The starting design is an antibody Fv modelled against a Colicin D C-terminal domain-containing protein from Nostocales, where it sits across a patch of strands, loops and a helix. Every structure and binding outcome here comes from computation, and none has been measured.

The target, possibly one domain of the full protein: MTIKYSNKQLLKKFKHAADFGLTGDFNPQRIPEWKNALEAHRISSETLEIMGTFRGRQVIHYFDPKTKLNAIYSEDKDFITAWKLSTQQIQQLETTGNLGGG

The starting design, numbered sequentially along each chain: VH: EVKLVESEGGLVQPGSSMKFSCTASGFPFGVFYMAWVRQVPGKGLEWVANIKNNGSSTDYLDSLKSRFIISRDNAKNILYLQMSSLKSEDTATYYCARKFSLYSPLYWGQGTTLTVSS VL: DIVMTQSQKFMSTSVGDRVSVTCKASQNIKSKLAWYQQKPGQSPKALIYSSNARASGVPDRFTGSGSGTDFTLTINNVQSEDLAYFCQQQLSSGKTFGGGTKLEIK

A model of the two together, with the target as the first chain:
């Protein structure tokens, strides 16, 4: 299955890119940089694949417990969102597998 | 609170069959991969079987795959282990476990003891 | 198959001590290692995953370290209960657990 990053979704979620080390102002030329950071995170040996939900939909969480970064993909492998989880969000992921209200 | 409750264990003779169930609550059961792990006296912990969230794929300890069947009922939130042709070496405490990642359980049931003795 | 070895089956210690429980993998498992605590008559409880990440609610007196093949669980301020500790590789299914280490409190 091929991971899919739509430019529309990458744009929408660029507000989280600083969590992944992409500091500074947005411009459209930074979209490949954001995609590359997300993909590097997803394939990292430090990242766990966790089956769960996001806003009631079945997803795969790619969670790095050391950095606390989580990236979320649909079962069809479409990128949805990513951010650095709070302690409470990590506990919720561990306990229920749900983020975003279930 | 994640809760996993195994059915009552027992004492059976070699060659017998037995089925364990595990009732789950406190999490969206049908989303998670599940497993059975057993603790054999003197040998510690070993994986028995795992099952994908929708039940479409199973995996077993090689020595058990001809005799043990893992299954799940997502409508009832129940995990099952069907055991046949039981041998004395199957004597163990069996734990229902919810996997956190593909290969690591995070939540374990209380365990249920099977004794296979002539 | 990946063999997990806990070379010390028993370790004597006292309340308040610092102890280290070791675990060795037969091949490189990167940081894919979990630690479990088991009290007599109870099921295992997850302490550490990914080598050094504490599960939620686990006190910071438990510290995991190591990568590759050699891993350590360090327990500070040992408490008064006899407890067993198991390592588990998180890389593949199958024979994934170490044989366990039991602390005996003097």
């Amino acid at each position: 299955m091929t991971i899919k990053y739509s430019n529309k979704q990458l744009l929408k979620k660029f507000k989280h890119a600083a969590d992944f080390g992409l500091t500074g102002d947005f411009n459209p030329q930074r979209i490949p940089e954001w995609k590359n950071a997300l993909e590097a995170h997803r394939i990292s040996s430090e990242t766990l694949e966790i089956m769960g939900t996001f806003r009631g939909r079945q997803v795969i969480h790619y969670f790095d417990p050391k950095t606390k970064l989580n990236a979320i993909y649909s079962e069809d492998k479409d990128f949805i969102t990513a951010w650095k989880l709070s302690t409470q969000q990590i506990q919720q992921l561990e306990t229920t597998g749900n983020l975003g209200g279930g | 609170e994640v809760k996993l409750v195994e059915s009552e264990g027992g004492l059976v003779q070699p060659g017998s069959s037995m089925k364990f169930s595990c009732t789950a609550s406190g999490f969206p059961f049908g989303v998670f991969y599940m497993a059975w792990v057993r603790q054999v006296p003197g040998k510690g912990l070993e994986w028995v079987a795992n099952i994908k969230n929708n039940g479409s794929s199973t995996d077993y300890l090689d020595s058990l795959k001809s005799r043990f069947i893992i299954s799940r009922d997502n409508a009832k939130n129940i995990l099952y282990l069907q055991m046949s042709s039981l041998k004395s070496e199957d004597t163990a405490t069996y734990y229902c476990a919810r996997k956190f990642s593909l290969y690591s359980p995070l939540y374990w049931g209380q365990g249920t003891t099977l004794t296979v003795s002539s | 198959d990946i063999v997990m070895t806990q070379s010390q089956k028993f370790m004597s210690t006292s309340v308040g001590d610092r102890v280290s429980v070791t675990c060795k993998a037969s091949q490189n498992i990167k940081s894919k290692l979990a630690w479990y605590q088991q009290k007599p008559g109870q099921s295992p409880k997850a302490l550490i995953y990914s080598s050094n990440a504490r599960a939620s609610g686990v006190p910071d007196r438990f510290t995991g370290s190591g990568s590759g093949t050699d891993f350590t669980l360090t327990i500070n301020n040992v408490q008064s209960e006899d407890l067993a500790y198991f390592c588990q590789q998180q890389l593949s299914s199958g024979k994934t657990f170490g044989g366990g280490t039991k602390l005996e409190i003097k």

Both chains meet at Glu94 on the target's helix. Heavy-chain Phe100 rests against it, heavy-chain Arg98 hydrogen-bonds to its backbone, and light-chain Tyr49 and Ser56 add further hydrogen bonds. To one side, CDR-H1 covers the target strand around Met51. To the other, the light chain reaches the target loops around Glu46 and Pro65. Each round edits the best design so far, called the baseline.

## Round 1: A hydroxyl on the ring

Heavy-chain Phe100 lies against target Ile50 and Glu94, while light-chain Lys30 grazes target Ser45. What's the verdict on heavy-chain F100Y with light-chain K30V?

Unfavourable, with much weaker predicted binding. No reliable pose emerges. The added hydroxyl may fit poorly beside the target's nonpolar Ile50, but either edit could be responsible.

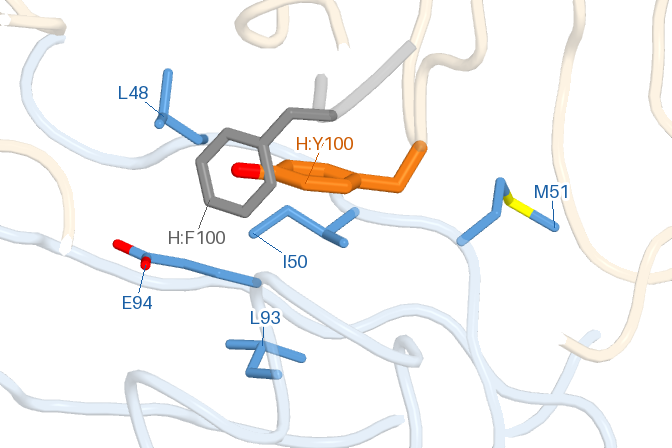
Heavy-chain F100Y laid onto the baseline pose, with the old side chain gray, the new one orange and target residues including Ile50 and Glu94 blue. Only one of the repeated predictions is pictured each time, with dashes for its possible hydrogen bonds; the text goes by what most predictions agree on, which may be fewer bonds.

## Round 2: Along the strands

Heavy-chain Val31 contacts target Gly52 and Gln58, and heavy-chain Ser101 brushes target Leu48 and Glu49. Is the V31S/S101W variant a tighter or looser binder than the baseline?

Far looser, the prediction says, and its placement is uncertain. Serine may give up useful nonpolar contact, or tryptophan may crowd the strand.

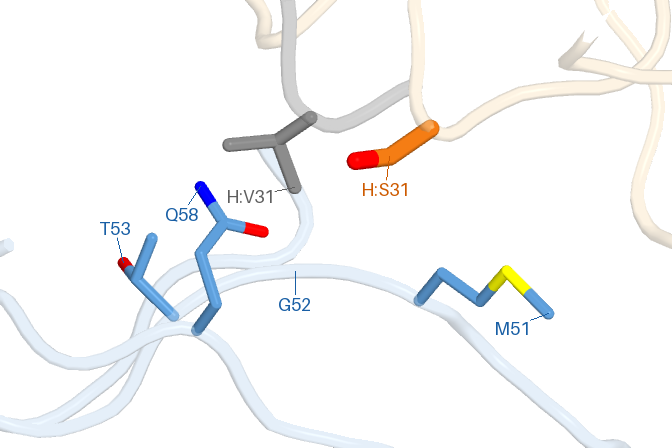
Heavy-chain V31S beside target Met51, Gly52, Thr53 and Gln58.

## Round 3: A proline and an arginine

Heavy-chain Pro28 touches target Asn98, and heavy-chain Arg98 hydrogen-bonds to the target backbone at Glu94 and Thr95. What would you expect from P28H/R98K?

Expect roughly unchanged binding, so the baseline stays. In the heavy chain, His28 meets target Thr53, Lys98 keeps the bond to target Thr95, and Tyr33 loses touch with target Met51. Lysine, also a positive hydrogen-bond donor, seems to cover part of arginine's job.

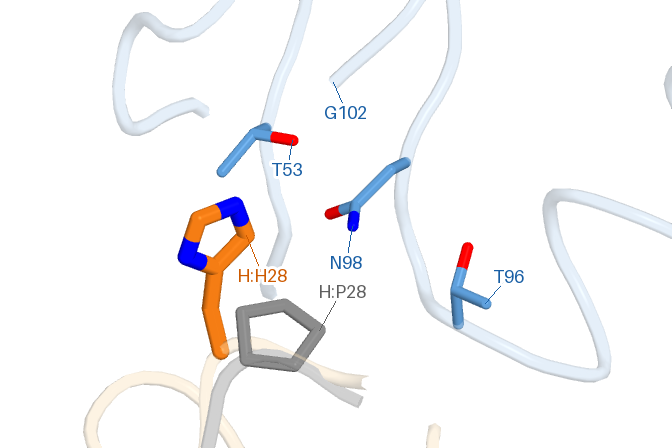
Heavy-chain P28H near target Thr53, Thr96 and Asn98.

## Round 4: Nonpolar side chains

Heavy-chain Pro28 sits against target Asn98, while heavy-chain Ser101 only skims target Leu48 and Glu49. How does P28I/S101M fare?

Unfavourably: modelled binding is much weaker, with no dependable contacts to explain it. Since Pro28 was replaced without cost in round 3, methionine is a suspect, though isoleucine isn't cleared.

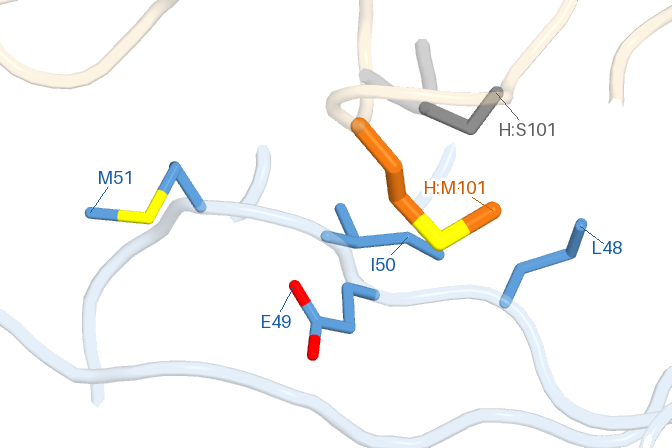
Heavy-chain S101M laid onto the baseline pose, beside target Leu48 through Met51.

## Round 5: Charges at the edges

Heavy-chain Tyr107 just reaches target Glu94, and light-chain Lys30 just reaches target Ser45. Does heavy-chain Y107K with light-chain K30D bind more tightly or more loosely?

Much more loosely in the prediction, which finds no convincing pose. Such faint contacts don't explain the drop. Both variants lacking light-chain Lys30 fare badly, but each carries another edit.

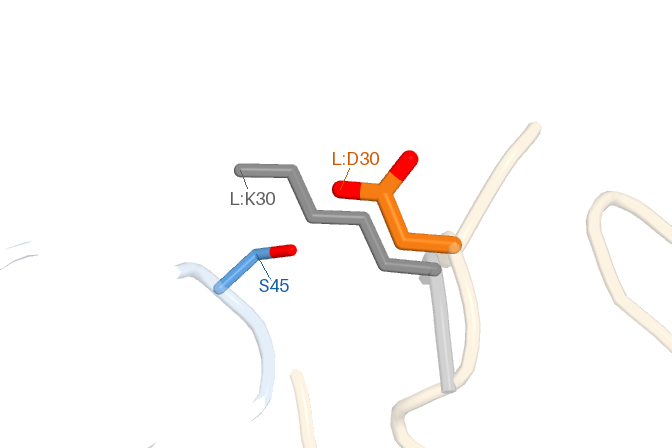
Light-chain K30D near target Ser45.

## Round 6: The light-chain loops

Light-chain Lys32 hydrogen-bonds to the target backbone at Ser45 and Thr47, and light-chain Ala55 grazes target Glu94. What would you expect from K32R/A55V?

Probably stronger binding, and both edits enter the baseline. Light-chain Arg32 bonds to the backbone of target Thr47, while the new valine still hardly meets Glu94. Heavy-chain Tyr107 now leans on that glutamate, so the gain may reflect a subtle resettling of the interface.

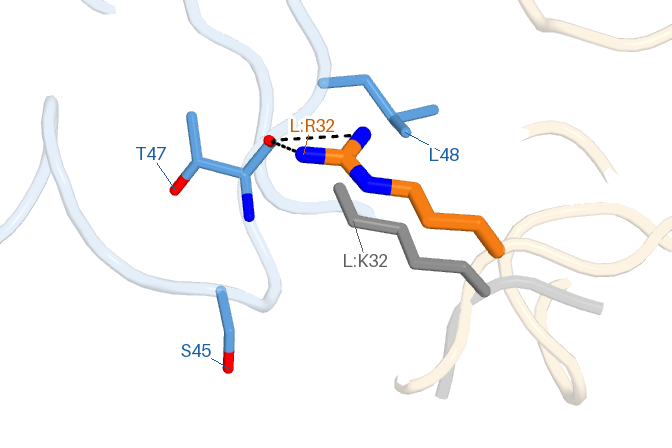
Light-chain K32R beside target Ser45, Thr47 and Leu48.

## Round 7: Around the glutamate

Heavy-chain Tyr107 rests on target Glu94 and hydrogen-bonds to its backbone. Light-chain Ser56 bonds to the same glutamate and touches target Gln91. What's the verdict on heavy-chain Y107F with light-chain S56N?

Unfavourable: predicted binding falls steeply, leaving the pose unresolved. Both edits look conservative, yet each removes a hydroxyl, which may upset the hydrogen bonding around Glu94.

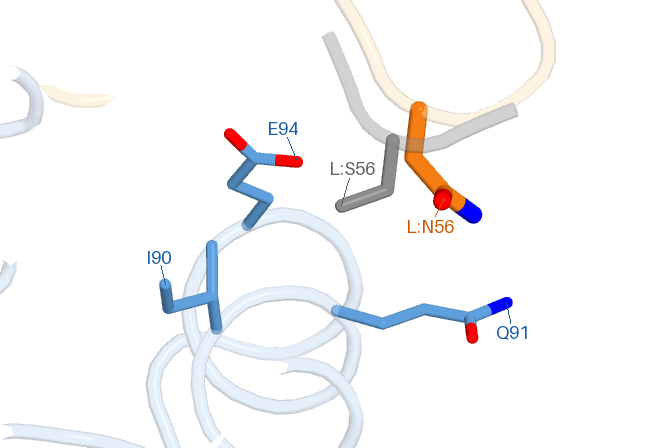
Light-chain S56N beside target Ile90, Gln91 and Glu94.

## Round 8: Across the interface

In the heavy chain, Pro28 contacts target Thr53 and Asn98, Phe100 contacts target Ile50, Leu93 and Glu94, and Ser101 now bonds to the backbone of target Glu49. Light-chain Arg32 bonds to the backbone of target Thr47. Is heavy-chain P28Q/F100H/S101V with light-chain R32H tighter or looser?

Far looser, as computed, with no trustworthy pose. Histidine probably suits the nonpolar patch less well than phenylalanine, though the simultaneous edits obscure the cause.

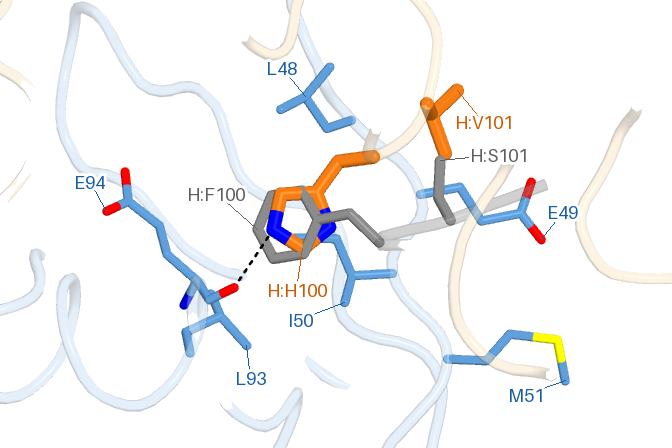
Heavy-chain F100H/S101V near target Glu49, Ile50, Leu93 and Glu94.

## Round 9: A lysine in CDR-H1

Heavy-chain Phe32 lies against target Thr96. What would you expect from F32K alone?

Expect much stronger binding, and the edit is carried forward. The lysine hydrogen-bonds to the backbone of target Met51, while heavy-chain Leu106 takes over from Tyr107 against target Glu94. This gain belongs to one edit, probably because a flexible side chain ending in an amine can satisfy a backbone carbonyl, which a phenyl ring cannot.

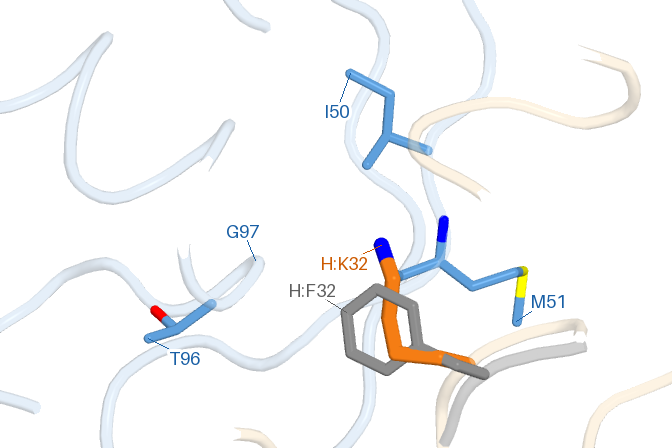
Heavy-chain F32K among target Ile50, Met51, Thr96 and Gly97.

## Round 10: A lysine in CDR-H3

Heavy-chain Phe100 now nestles among target Leu48, Ile50, Leu93 and Glu94, and light-chain Asn52 hydrogen-bonds to target Lys66. What's the verdict on heavy-chain F100K with light-chain N52W?

Unfavourable, with far weaker predicted binding and no settled pose. Putting a charge among nonpolar residues is probably costly, and tryptophan may also forfeit the bond to target Lys66.

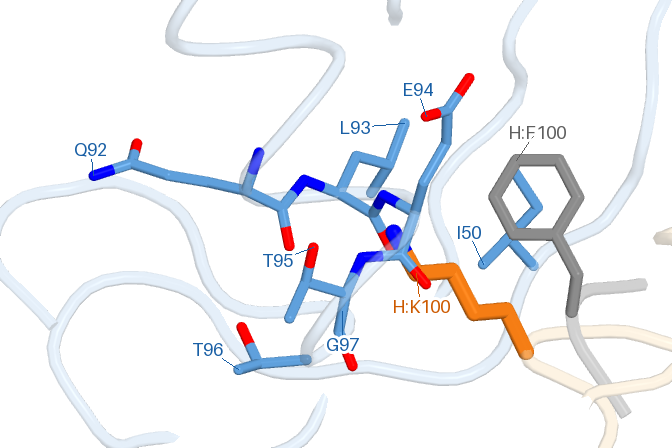
Heavy-chain F100K laid onto the baseline pose, near target Ile50, Leu93 and Glu94.

## Round 11: Rings to polar side chains

In the heavy chain, Pro28 touches target Thr53, Thr96 and Asn98, Phe100 occupies its largely nonpolar patch, and Tyr107 meets target Thr95. Light-chain Tyr49 contacts target Leu48, Pro65 and Glu94. Does heavy-chain P28V/F100D/Y107Q with light-chain Y49K tighten or loosen binding?

It loosens modelled binding greatly, and the new contacts can't be placed. The lost aromatic surface is a plausible cause, and the aspartate may also repel target Glu94.

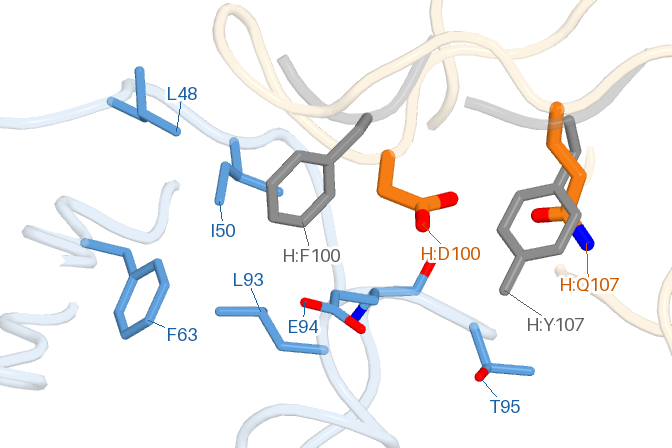
Heavy-chain F100D/Y107Q laid onto the baseline pose, near target Ile50, Leu93, Glu94 and Thr95.

## Round 12: A framework tyrosine

Light-chain Tyr49, a framework residue, presses against target Leu48, Pro65 and Glu94 and hydrogen-bonds to that glutamate. What would you expect from Y49N by itself?

Much weaker binding is likely, and no clear pose appears. Here the loss traces to one position. Asparagine can form hydrogen bonds, but is probably too small to bridge the nonpolar surface and the glutamate.

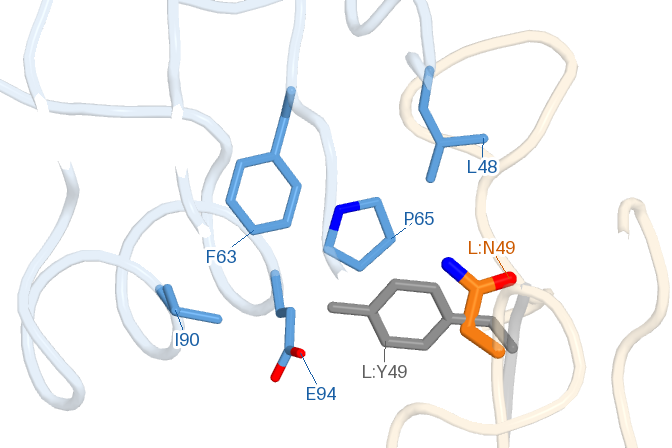
Light-chain Y49N laid onto the baseline pose, near target Leu48, Pro65 and Glu94.

## Round 13: Tyrosine out, tyrosine in

Heavy-chain Tyr33 rests on target Met51, and heavy-chain Arg98 bonds to the target backbone at Glu94 and Thr95. How does Y33Q/R98Y fare?

Unfavourably, with a large predicted loss and an uncertain pose. Unlike lysine in round 3, tyrosine lacks a flexible, positive tip to offer those carbonyls. That may explain the result, though the glutamine could contribute.

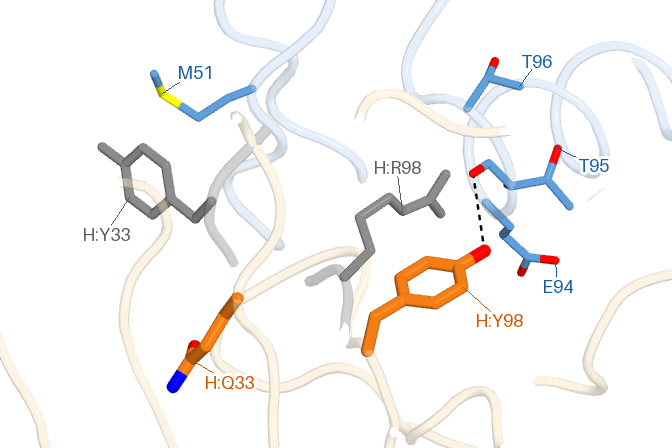
Heavy-chain Y33Q/R98Y with target Met51, Glu94, Thr95 and Thr96.

## Round 14: One smaller, one larger

Heavy-chain Tyr33 still contacts target Met51, and light-chain Ala53 touches target Pro65. Is heavy-chain Y33H with light-chain A53V tighter or looser than the baseline?

Tighter, by prediction, and both edits stay. The histidine keeps the Met51 contact, while the valine reaches target Lys66 as well as Pro65. Fuller packing against that loop is a reasonable explanation, although neither edit is tested alone.

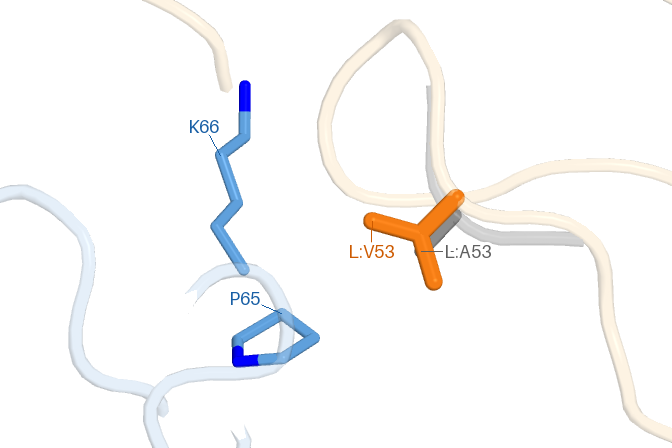
Light-chain A53V beside target Pro65 and Lys66.

## Round 15: Serines and an asparagine

Heavy-chain Ser57 and Ser104 make no lasting target contact, heavy-chain Ser101 skims target Leu48 through Ile50, and light-chain Asn52 now only brushes target Lys66. What would you expect from heavy-chain S57T/S101H/S104F with light-chain N52D?

Probably stronger binding, and the whole set joins the baseline. Light-chain Asp52 forms a salt bridge with target Lys66, and heavy-chain His101 settles on target Leu48, while the new threonine and phenylalanine make no steady contact. The gains apparently outweigh the packing lost by heavy-chain Pro28 on target Thr53, heavy-chain Phe100 on target Leu48 and light-chain Tyr49 on target Glu94.

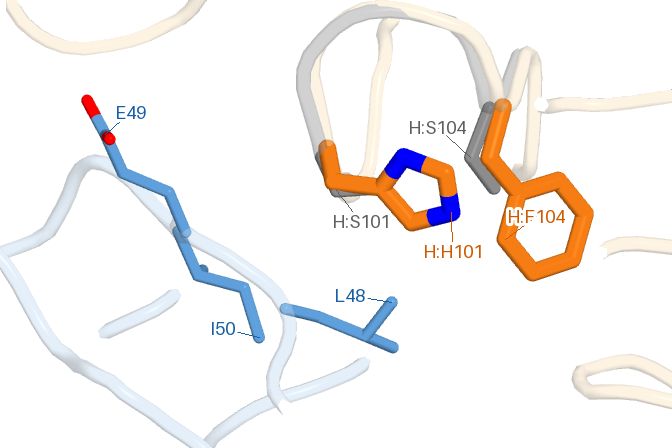
Heavy-chain S101H/S104F with target Leu48, Glu49 and Ile50.

## Round 16: A leucine and a longer acid

Light-chain Tyr49 covers target Leu48 and Pro65 and bonds to Glu94, while light-chain Asp52 pairs with target Lys66. What's the verdict on Y49L/D52E?

Unfavourable: computed binding is much weaker, without a credible pose. Leucine is nonpolar but cannot supply tyrosine's hydrogen bond, so together with round 12 this suggests that ring and hydroxyl both matter. The longer acid might also misalign the salt bridge.

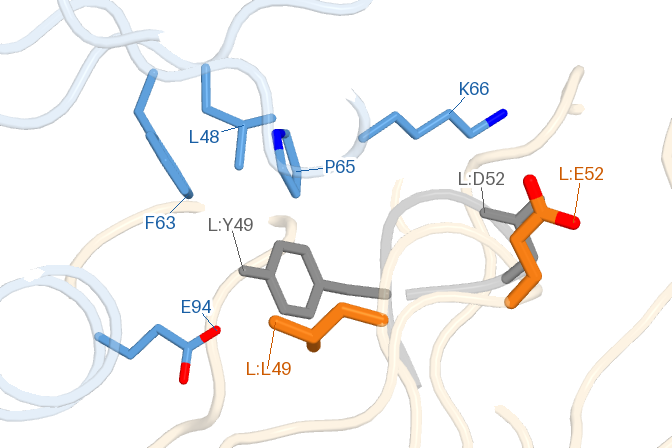
Light-chain Y49L/D52E near target Leu48, Pro65, Lys66 and Glu94.

## Round 17: The heavy-chain loops

In the heavy chain, Phe27 rests on target Thr96, Asn53 grazes target Met51 and Gln58, Arg98 bonds to the target backbone at Glu94 and Thr95, and Leu102 brushes target Glu49. Is F27Y/N53V/R98K/L102R tighter or looser?

Neither. Predicted affinity roughly matches the baseline, which stays. Each new residue keeps its predecessor's contacts, while heavy-chain Val31 trades target Met51 for Thr53. Lysine again seems an adequate stand-in for arginine.

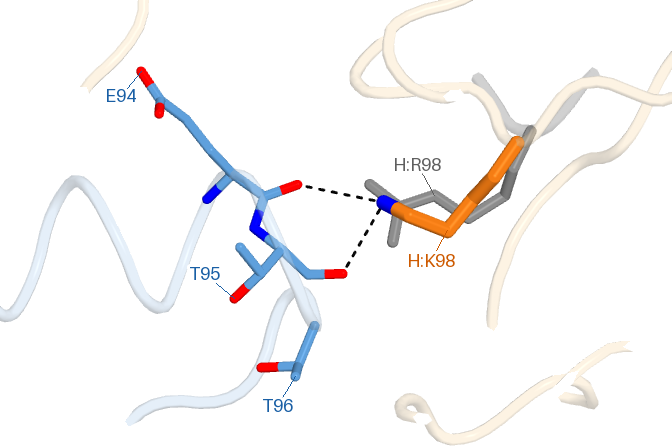
Heavy-chain R98K beside target Glu94, Thr95 and Thr96.

## What this target wants

The best design comes from round 15 and is predicted to bind far better than the start. It carries heavy-chain F32K/Y33H/S57T/S101H/S104F and light-chain K32R/N52D/A53V/A55V.

Its sequence: VH: EVKLVESEGGLVQPGSSMKFSCTASGFPFGVKHMAWVRQVPGKGLEWVANIKNNGSTTDYLDSLKSRFIISRDNAKNILYLQMSSLKSEDTATYYCARKFHLYFPLYWGQGTTLTVSS VL: DIVMTQSQKFMSTSVGDRVSVTCKASQNIKSRLAWYQQKPGQSPKALIYSSDVRVSGVPDRFTGSGSGTDFTLTINNVQSEDLAYFCQQQLSSGKTFGGGTKLEIK

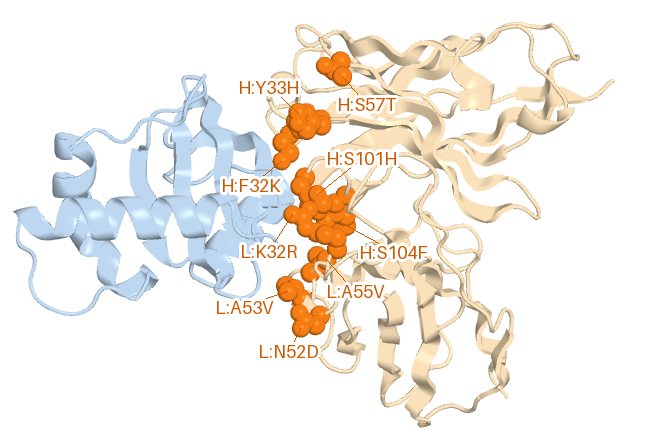
The final complex, with the target pale blue, the binder pale orange and the side chains that differ from the start as orange spheres.

The predictions favor an aromatic core ringed by hydrogen bonds. Heavy-chain Phe100 covers target Ile50 and Leu93, while light-chain Tyr49 covers target Leu48 and Pro65 and joins light-chain Ser56 in bonding to target Glu94.

They also favor long, positive donors facing the target's backbone: lysine at heavy-chain 32, the clearest single gain, arginine or lysine at heavy-chain 98, and arginine at light-chain 32. Around target Pro65 and Lys66, they favor light-chain Asp52 and Val53, and along the strand, heavy-chain His33 and His101. Apart from heavy-chain Lys32, these new residues all arrived in combinations, so their individual worth is uncertain.

Above all, the predictions argue against replacing light-chain Tyr49. Polar or charged substitutes for heavy-chain Phe100, a ring at heavy-chain 98 and the removal of hydroxyls around target Glu94 also look best avoided, although each was only tried alongside other edits.